Target, ribose 5-phosphate isomerase B from Clostridia: MKIGFGNDHAARGEIRAELMEHLKSRGHEVVDFGYAGEGAADYPVYARKVAHAVLSGEVECGILVCGTGIGMSIAANKVHGIRCAVCPDAYSAEKAREHNNANMIAIGARVVGPESLKVIMDSYLGATYNPKYDHRIAQIAEIEQAGE

Starting antibody Fv: VH: EVQLVESGAEVKKPGASVKVSCKASGYDFNDFLIHWVRQAPGQRLEWMGWISPEEGVIKYSQKFQDRVTITRDTSASTAYMELSSLRSEDTAIYYCARIIAVYLGMRFQNEDEAHSYWGQGTLVTVSS VL: QSALTQPASVSGSPGQSITISCTGTSSDVGGYRYVSWFQQHPGKAPKLMLYDVSKRPSGVSSRFSGSKSGNTASLTISGLQAEDEADYYCSSNYLLINWVFGGGTKLTVL

Here is the predicted structure of the unmutated complex.
Amino acid sequence: MKIGFGNDHAARGEIRAELMEHLKSRGHEVVDFGYAGEGAADYPVYARKVAHAVLSGEVECGILVCGTGIGMSIAANKVHGIRCAVCPDAYSAEKAREHNNANMIAIGARVVGPESLKVIMDSYLGATYNPKYDHRIAQIAEIEQAGE
Amino acid sequence: EVQLVESGAEVKKPGASVKVSCKASGYDFNDFLIHWVRQAPGQRLEWMGWISPEEGVIKYSQKFQDRVTITRDTSASTAYMELSSLRSEDTAIYYCARIIAVYLGMRFQNEDEAHSYWGQGTLVTVSS
Amino acid sequence: QSALTQPASVSGSPGQSITISCTGTSSDVGGYRYVSWFQQHPGKAPKLMLYDVSKRPSGVSSRFSGSKSGNTASLTISGLQAEDEADYYCSSNYLLINWVFGGGTKLTVL
């Protein structure tokens, strides 16, 4: 798959490189949206970049990595058309695609170790959406369209 | 083989109602939405609504919501569309269709899930 | 309620390429990739040719390609053949809550 990868300062350096190399080793193409710097990062900036890349079709899905995944998921979900799931474990990652058709996930580099992060990403990317849940996706979209 | 078979053509008078059936086979009827789409002669396709067969959840288009009723019988793998208060402009071919929302990054268990499947169409003629 | 705008007709000769445009707004075609194209021969149900702007269902010829730029999606048919003569409809279906079709384009192969 072609994957948009985004991170904040909590996942800088060795961890982001290790995760992206893992995705490449599984045969995925990775588009790196950053953050590659050394200071604090404005995490909503990078969540937004990946979100727009998903919507434009530059990438097929997005993976966001920060301390807990929570902040980047909240930011990504403000972009209309994005369903970003915080995935603390492989079961959540699988269901994020299977039941909720998440087009992005967010994972926490301070919540689990690098080997667990790899399993979480693999579980999400290997999962298939079950279209029996289309009516739930439509209900989520109705909330979004209503501008509440 | 996925198939949608619709009921036969109908001739109606203005003010009447029509109920079109759509029998599905070759897949689990509960696993996919059924859409209703109509096409008047020489006109564009118009979406009327959909039903989720398992839970009976329905979405109607705003244009038709006051006159259309979509139902299903899961034991018969059949969806129904009823249009009331018929007018001459309701003369059209009415299709049922299985079309899923295909999103970026979707992975299908088999390739037939990405295809659209349509009934043969039901001509409804409203003559004054 | 909103309609997508397509040219009423387009023509080409066998072997040529043609492009059919589909213009919407920033709220549909411009903002999202929920753009599909349907081919309809006379007396037949529509057939899905492209989804997600540019993806082909299995069994659809690679002569059919799609793109979008700004608020306009495009269907391109290369190597035109006689059987390509049909009506073509674009559609936008934002998460199953508002499925909107274009007015259709009649393709004539001369």

The site combines the target's helical stretch from D134 to Q145, the loop before it (T128 to K132), and a patch around L55, H80 and R97. In the starting design, CDR-H2 surrounds H135, CDR-L3 lies along the helix, CDR-L1 meets L55 and H80, and CDR-H3 reaches toward R97 and N101. Binder residues carry VH or VL, target residues have no prefix, and numbering is sequential along each chain. All structures and effects described here are model predictions, untested by experiment.

The first step, VH R107P in CDR-H3, is predicted to benefit binding. The arginine's hydrogen bond to the L125 backbone gives way to proline packing on E60. The pose shifts, and VL Y32 leaves H80. Proline restricts the backbone and removes a charge near R97, either of which may help the loop settle. This variant becomes the working design.

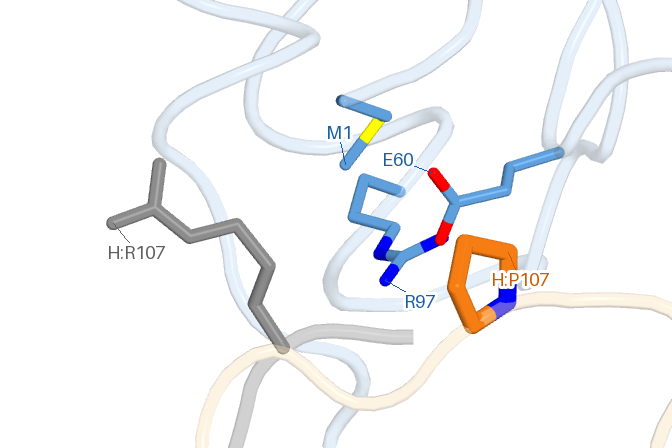
VH R107P near target M1, E60 and R97, with the old binder laid onto the new pose, the old side chain in gray, the new one in orange and target residues in blue. Dashes in these pictures mark polar contacts in a single prediction; the discussion ignores those that don't recur across predictions.

VH P107D + VL G31M, in CDR-H3 and CDR-L1, weakens predicted binding. The aspartate loses the packing on E60 and finds no stable partner, while the methionine only grazes L55 and S56. VL R33 also comes off S56. An acid is plausibly a poor neighbor for E60, but the two effects cannot be separated, and neither change is kept.

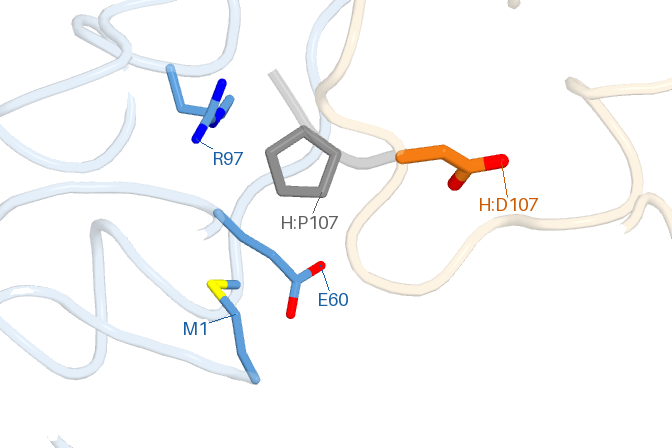
VH P107D with target M1, E60 and R97.

Against the working design, VL Y32R + VL I97V loses on predicted affinity. The tyrosine packs on L55, whereas the arginine merely brushes L55 and H80. In CDR-L3, the smaller valine keeps A141 and Q145 but gives up A138 and E142. Both changes thin the packing, which new contacts from VH M106 to M1 and VH Q109 to T128 apparently cannot offset. The pair is dropped.

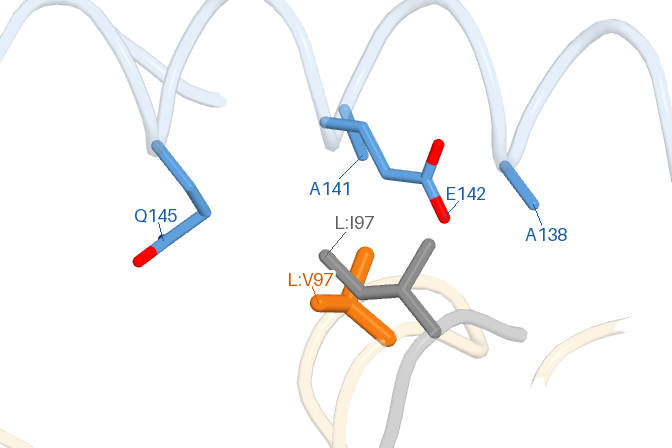
VL I97V with target A138, A141, E142 and Q145.

For binding, VH E54D + VH A114K is computed to be beneficial. The shorter acid in CDR-H2 keeps the salt bridge to K132, and VH 114 in CDR-H3 has no lasting target contact as either residue. Elsewhere, VH Y103 gains a backbone hydrogen bond to R83 and packing on N101, and VH K59 packs on E142, while contacts with P131, G57 and A138 are lost. The gain may come from this resettling, and neither change can claim it alone. Both enter the working design.

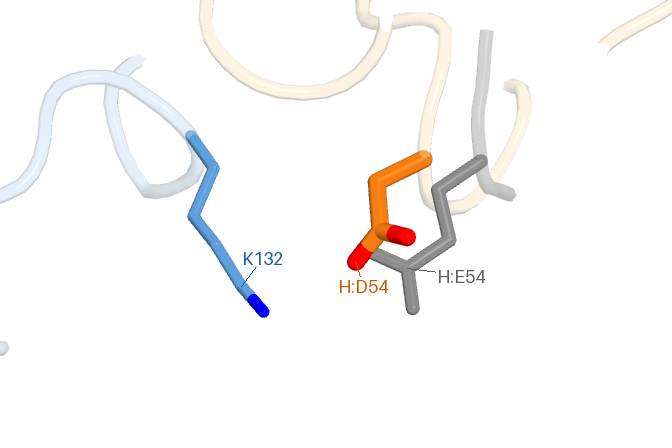
VH E54D with target K132.

VH D31N + VH P107R, pairing a CDR-H1 change with the original arginine, is expected to weaken binding. VH 31 bonds to K132 backbone to backbone with either side chain. The arginine recovers the L125 hydrogen bond and packs on M1 instead of E60. VH G105 gains hydrogen bonds, but VH Y103 loses its bond to R83 and VH L104 leaves G81. This fits the earlier preference for proline, which stays, although the arginine is not tested alone here.

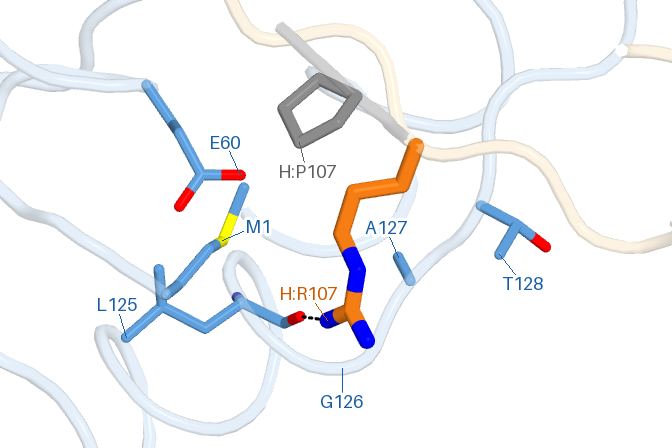
VH P107R with target M1, E60 and L125 through T128.

The VH P107E variant loses heavily on modelled affinity. The glutamate still packs on E60 but brings like charges close together, and the same contacts with R83 and G81 disappear. Repulsion and the loss of proline's constraint probably both contribute, so the working design stands.

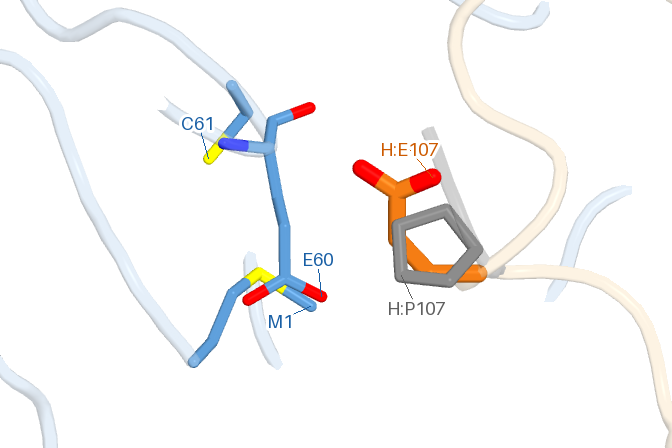
VH P107E with target M1, E60 and C61.

VH F32L + VL L96F is predicted to be strongly detrimental. Leucine at VH 32 still packs on P131. In CDR-L3, however, the phenylalanine fails to hold the leucine's contact with D134, and VH Y103 again loses its bond to R83. The ring may be too bulky against the helix, though a cost from the smaller VH 32 cannot be excluded. Both are set aside.

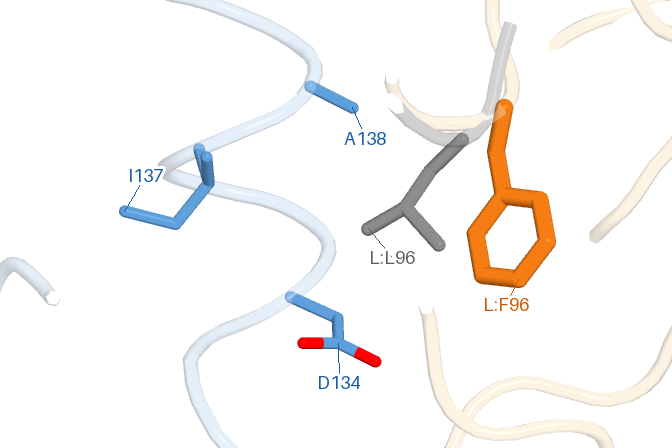
VL L96F with target D134, I137 and A138.

VH D31N + VH Y103F sharply weakens predicted binding. VH 31 again keeps its backbone bond. At VH 103, phenylalanine packs on Y129, D134 and I137, but the tyrosine's hydrogen bond to D134, backbone bond to R83 and packing on N101 are gone. Neighboring VH L104 loses its backbone bond to N103. The hydroxyl likely anchors this part of CDR-H3 among polar residues, and the pair is not kept.

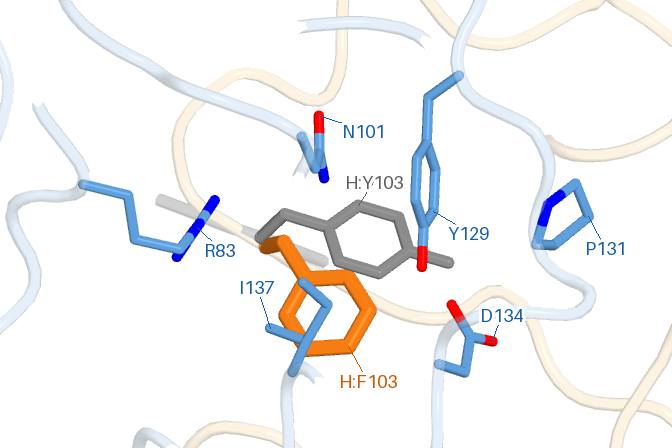
VH Y103F with target R83, N101, Y129, D134 and I137.

Against the working design, VH Y103I + VH P107K loses by a wide margin in computed affinity. Isoleucine touches only I137, giving up all the tyrosine's hydrogen bonds. The lysine trades E60 for bonds to the backbones of L125 and Y129, while VH L104 releases G81 and N103, and VH M106 releases R97. Much of the loop's hold seems to go when both positions change, and the variant is discarded.

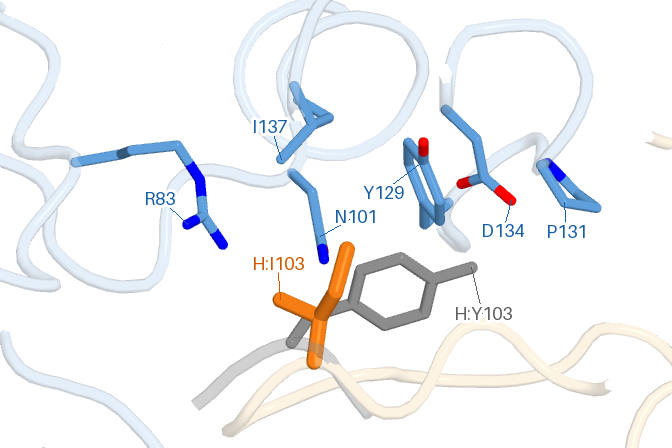
VH Y103I with target R83, N101, Y129, D134 and I137.

For binding, VH D31N + VH V102N is predicted to be beneficial. VH 31 keeps its backbone bond to K132, and VH 102 in CDR-H3 makes no persistent target contact before or after. VL Y34 gains a hydrogen bond to the L55 backbone, while packing on E142 and Q145 is reduced. These contacts do not clearly explain the gain. Both changes are carried forward, and since VH D31N also appears in two losing pairs, its own effect is unresolved.

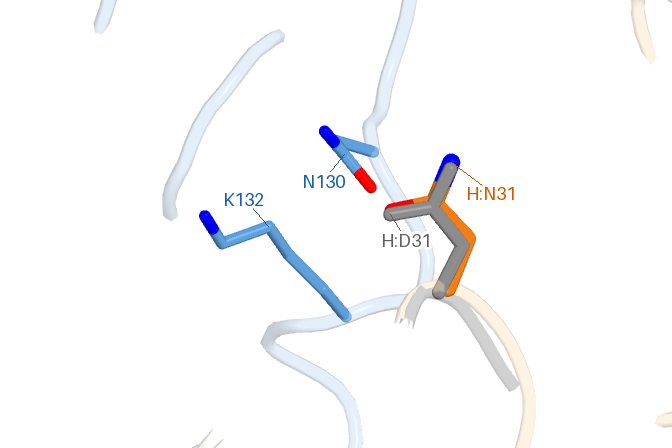
VH D31N with target N130 and K132.

VH Q109T, in CDR-H3, leaves predicted binding about as it is. Threonine packs on T128 just as glutamine does, and VL I97 regains Q145. This contact seems to tolerate a shorter polar side chain, but the working design keeps glutamine.

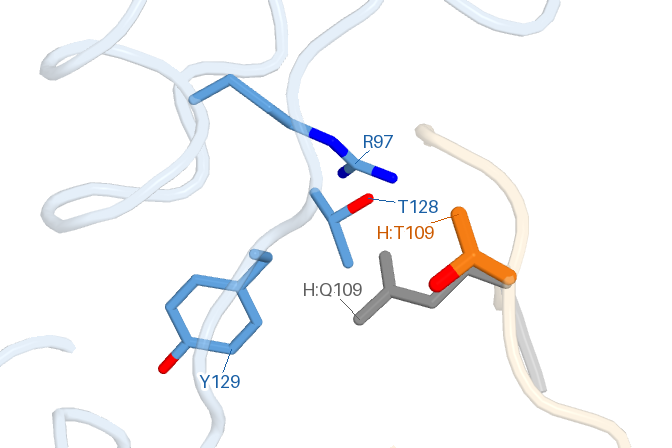
VH Q109T with target R97, T128 and Y129.

The VH G105A + VL L95P variant loses on expected affinity. Alanine packs on V54, which glycine only skims, and proline keeps the leucine's contact with A141. Yet VH Y103 loses N101, and VL Y32 loses S56 and its hydrogen bond to H52, despite small packing gains elsewhere. Both changes restrict a loop backbone and may displace these neighbors. Neither is retained.

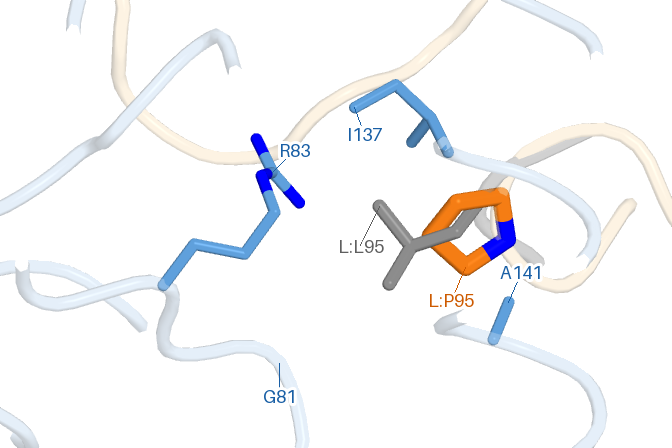
VL L95P with target G81, R83, I137 and A141.

VH P107E + VL L95I is modelled as detrimental to binding. In the working design, the proline now packs on M1 and E60 and bonds to R97 through its backbone, whereas the glutamate hardly reaches R97. VH M106 loses R97 and N103, although VH F108 picks up M1 and R97. Isoleucine preserves the A141 contact. Given its earlier result alone, the glutamate is the likelier cause, and the pair is dropped.

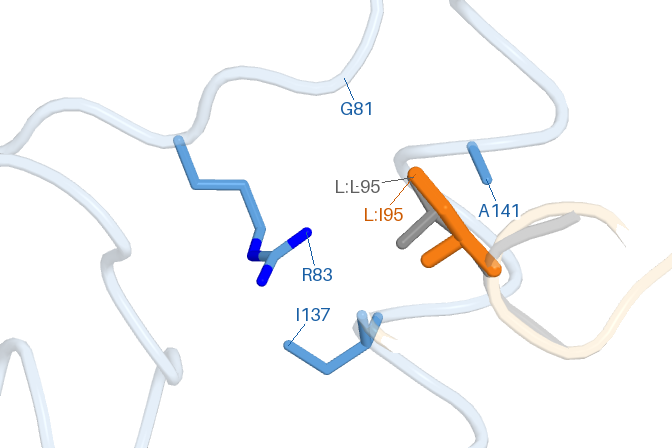
VL L95I with target G81, R83, I137 and A141.

VH E55L + VH Y103Q weakens computed binding. Leucine in CDR-H2 gives up the glutamate's hydrogen bond to H135 and salt bridge to R136, and scarcely touches either. Glutamine keeps the bonds to R83 and D134, adds one to N101 and packs on I137, but loses the ring's packing on Y129. The loss is milder than in the pairs with nonpolar residues at VH 103, which suggests that hydrogen bonding matters there, though the accompanying changes differ. The working design stands.

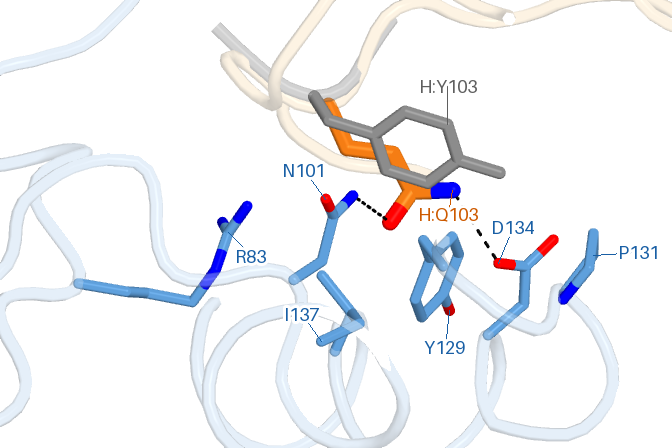
VH Y103Q with target R83, N101, Y129, D134 and I137.

The best design overall carries VH D31N + VH E54D + VH V102N + VH R107P + VH A114K. It is predicted to bind far better than the start, with a confidently modelled interface: VH: EVQLVESGAEVKKPGASVKVSCKASGYDFNNFLIHWVRQAPGQRLEWMGWISPDEGVIKYSQKFQDRVTITRDTSASTAYMELSSLRSEDTAIYYCARIIANYLGMPFQNEDEKHSYWGQGTLVTVSS VL: QSALTQPASVSGSPGQSITISCTGTSSDVGGYRYVSWFQQHPGKAPKLMLYDVSKRPSGVSSRFSGSKSGNTASLTISGLQAEDEADYYCSSNYLLINWVFGGGTKLTVL

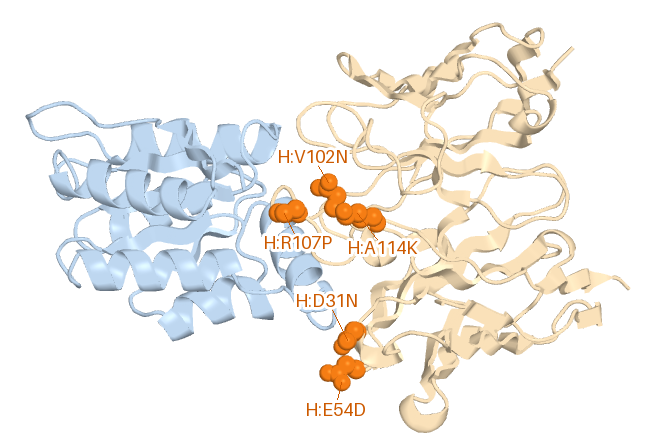
The whole final complex, with the target in pale blue, the binder in pale orange and side chains that differ from the start as orange spheres.

The predictions favor a CDR-H3 anchored by tyrosine at VH 103, which both packs against Y129 and I137 and donates a hydrogen bond to D134. Further along, VH L104 and VH M106 supply hydrophobic packing, and proline at VH 107 sits against M1 and E60. That proline has the clearest support, since every variant with a charged residue there fares worse.

In CDR-H2, the favored design offers acids at VH 54 and VH 55 to K132 and R136, with VH W50 packing on H135. On the light chain, it keeps VL Y32 against H52 and L55, and aliphatic side chains at VL 95 to 97 along the helix.

The clearest thing to avoid is an acid beside E60. On the weaker evidence of paired changes, the predictions also disfavor a nonpolar residue at VH 103, loss of the acid at VH 55, an aromatic ring at VL 96, and reduced packing at VL 32 and VL 97.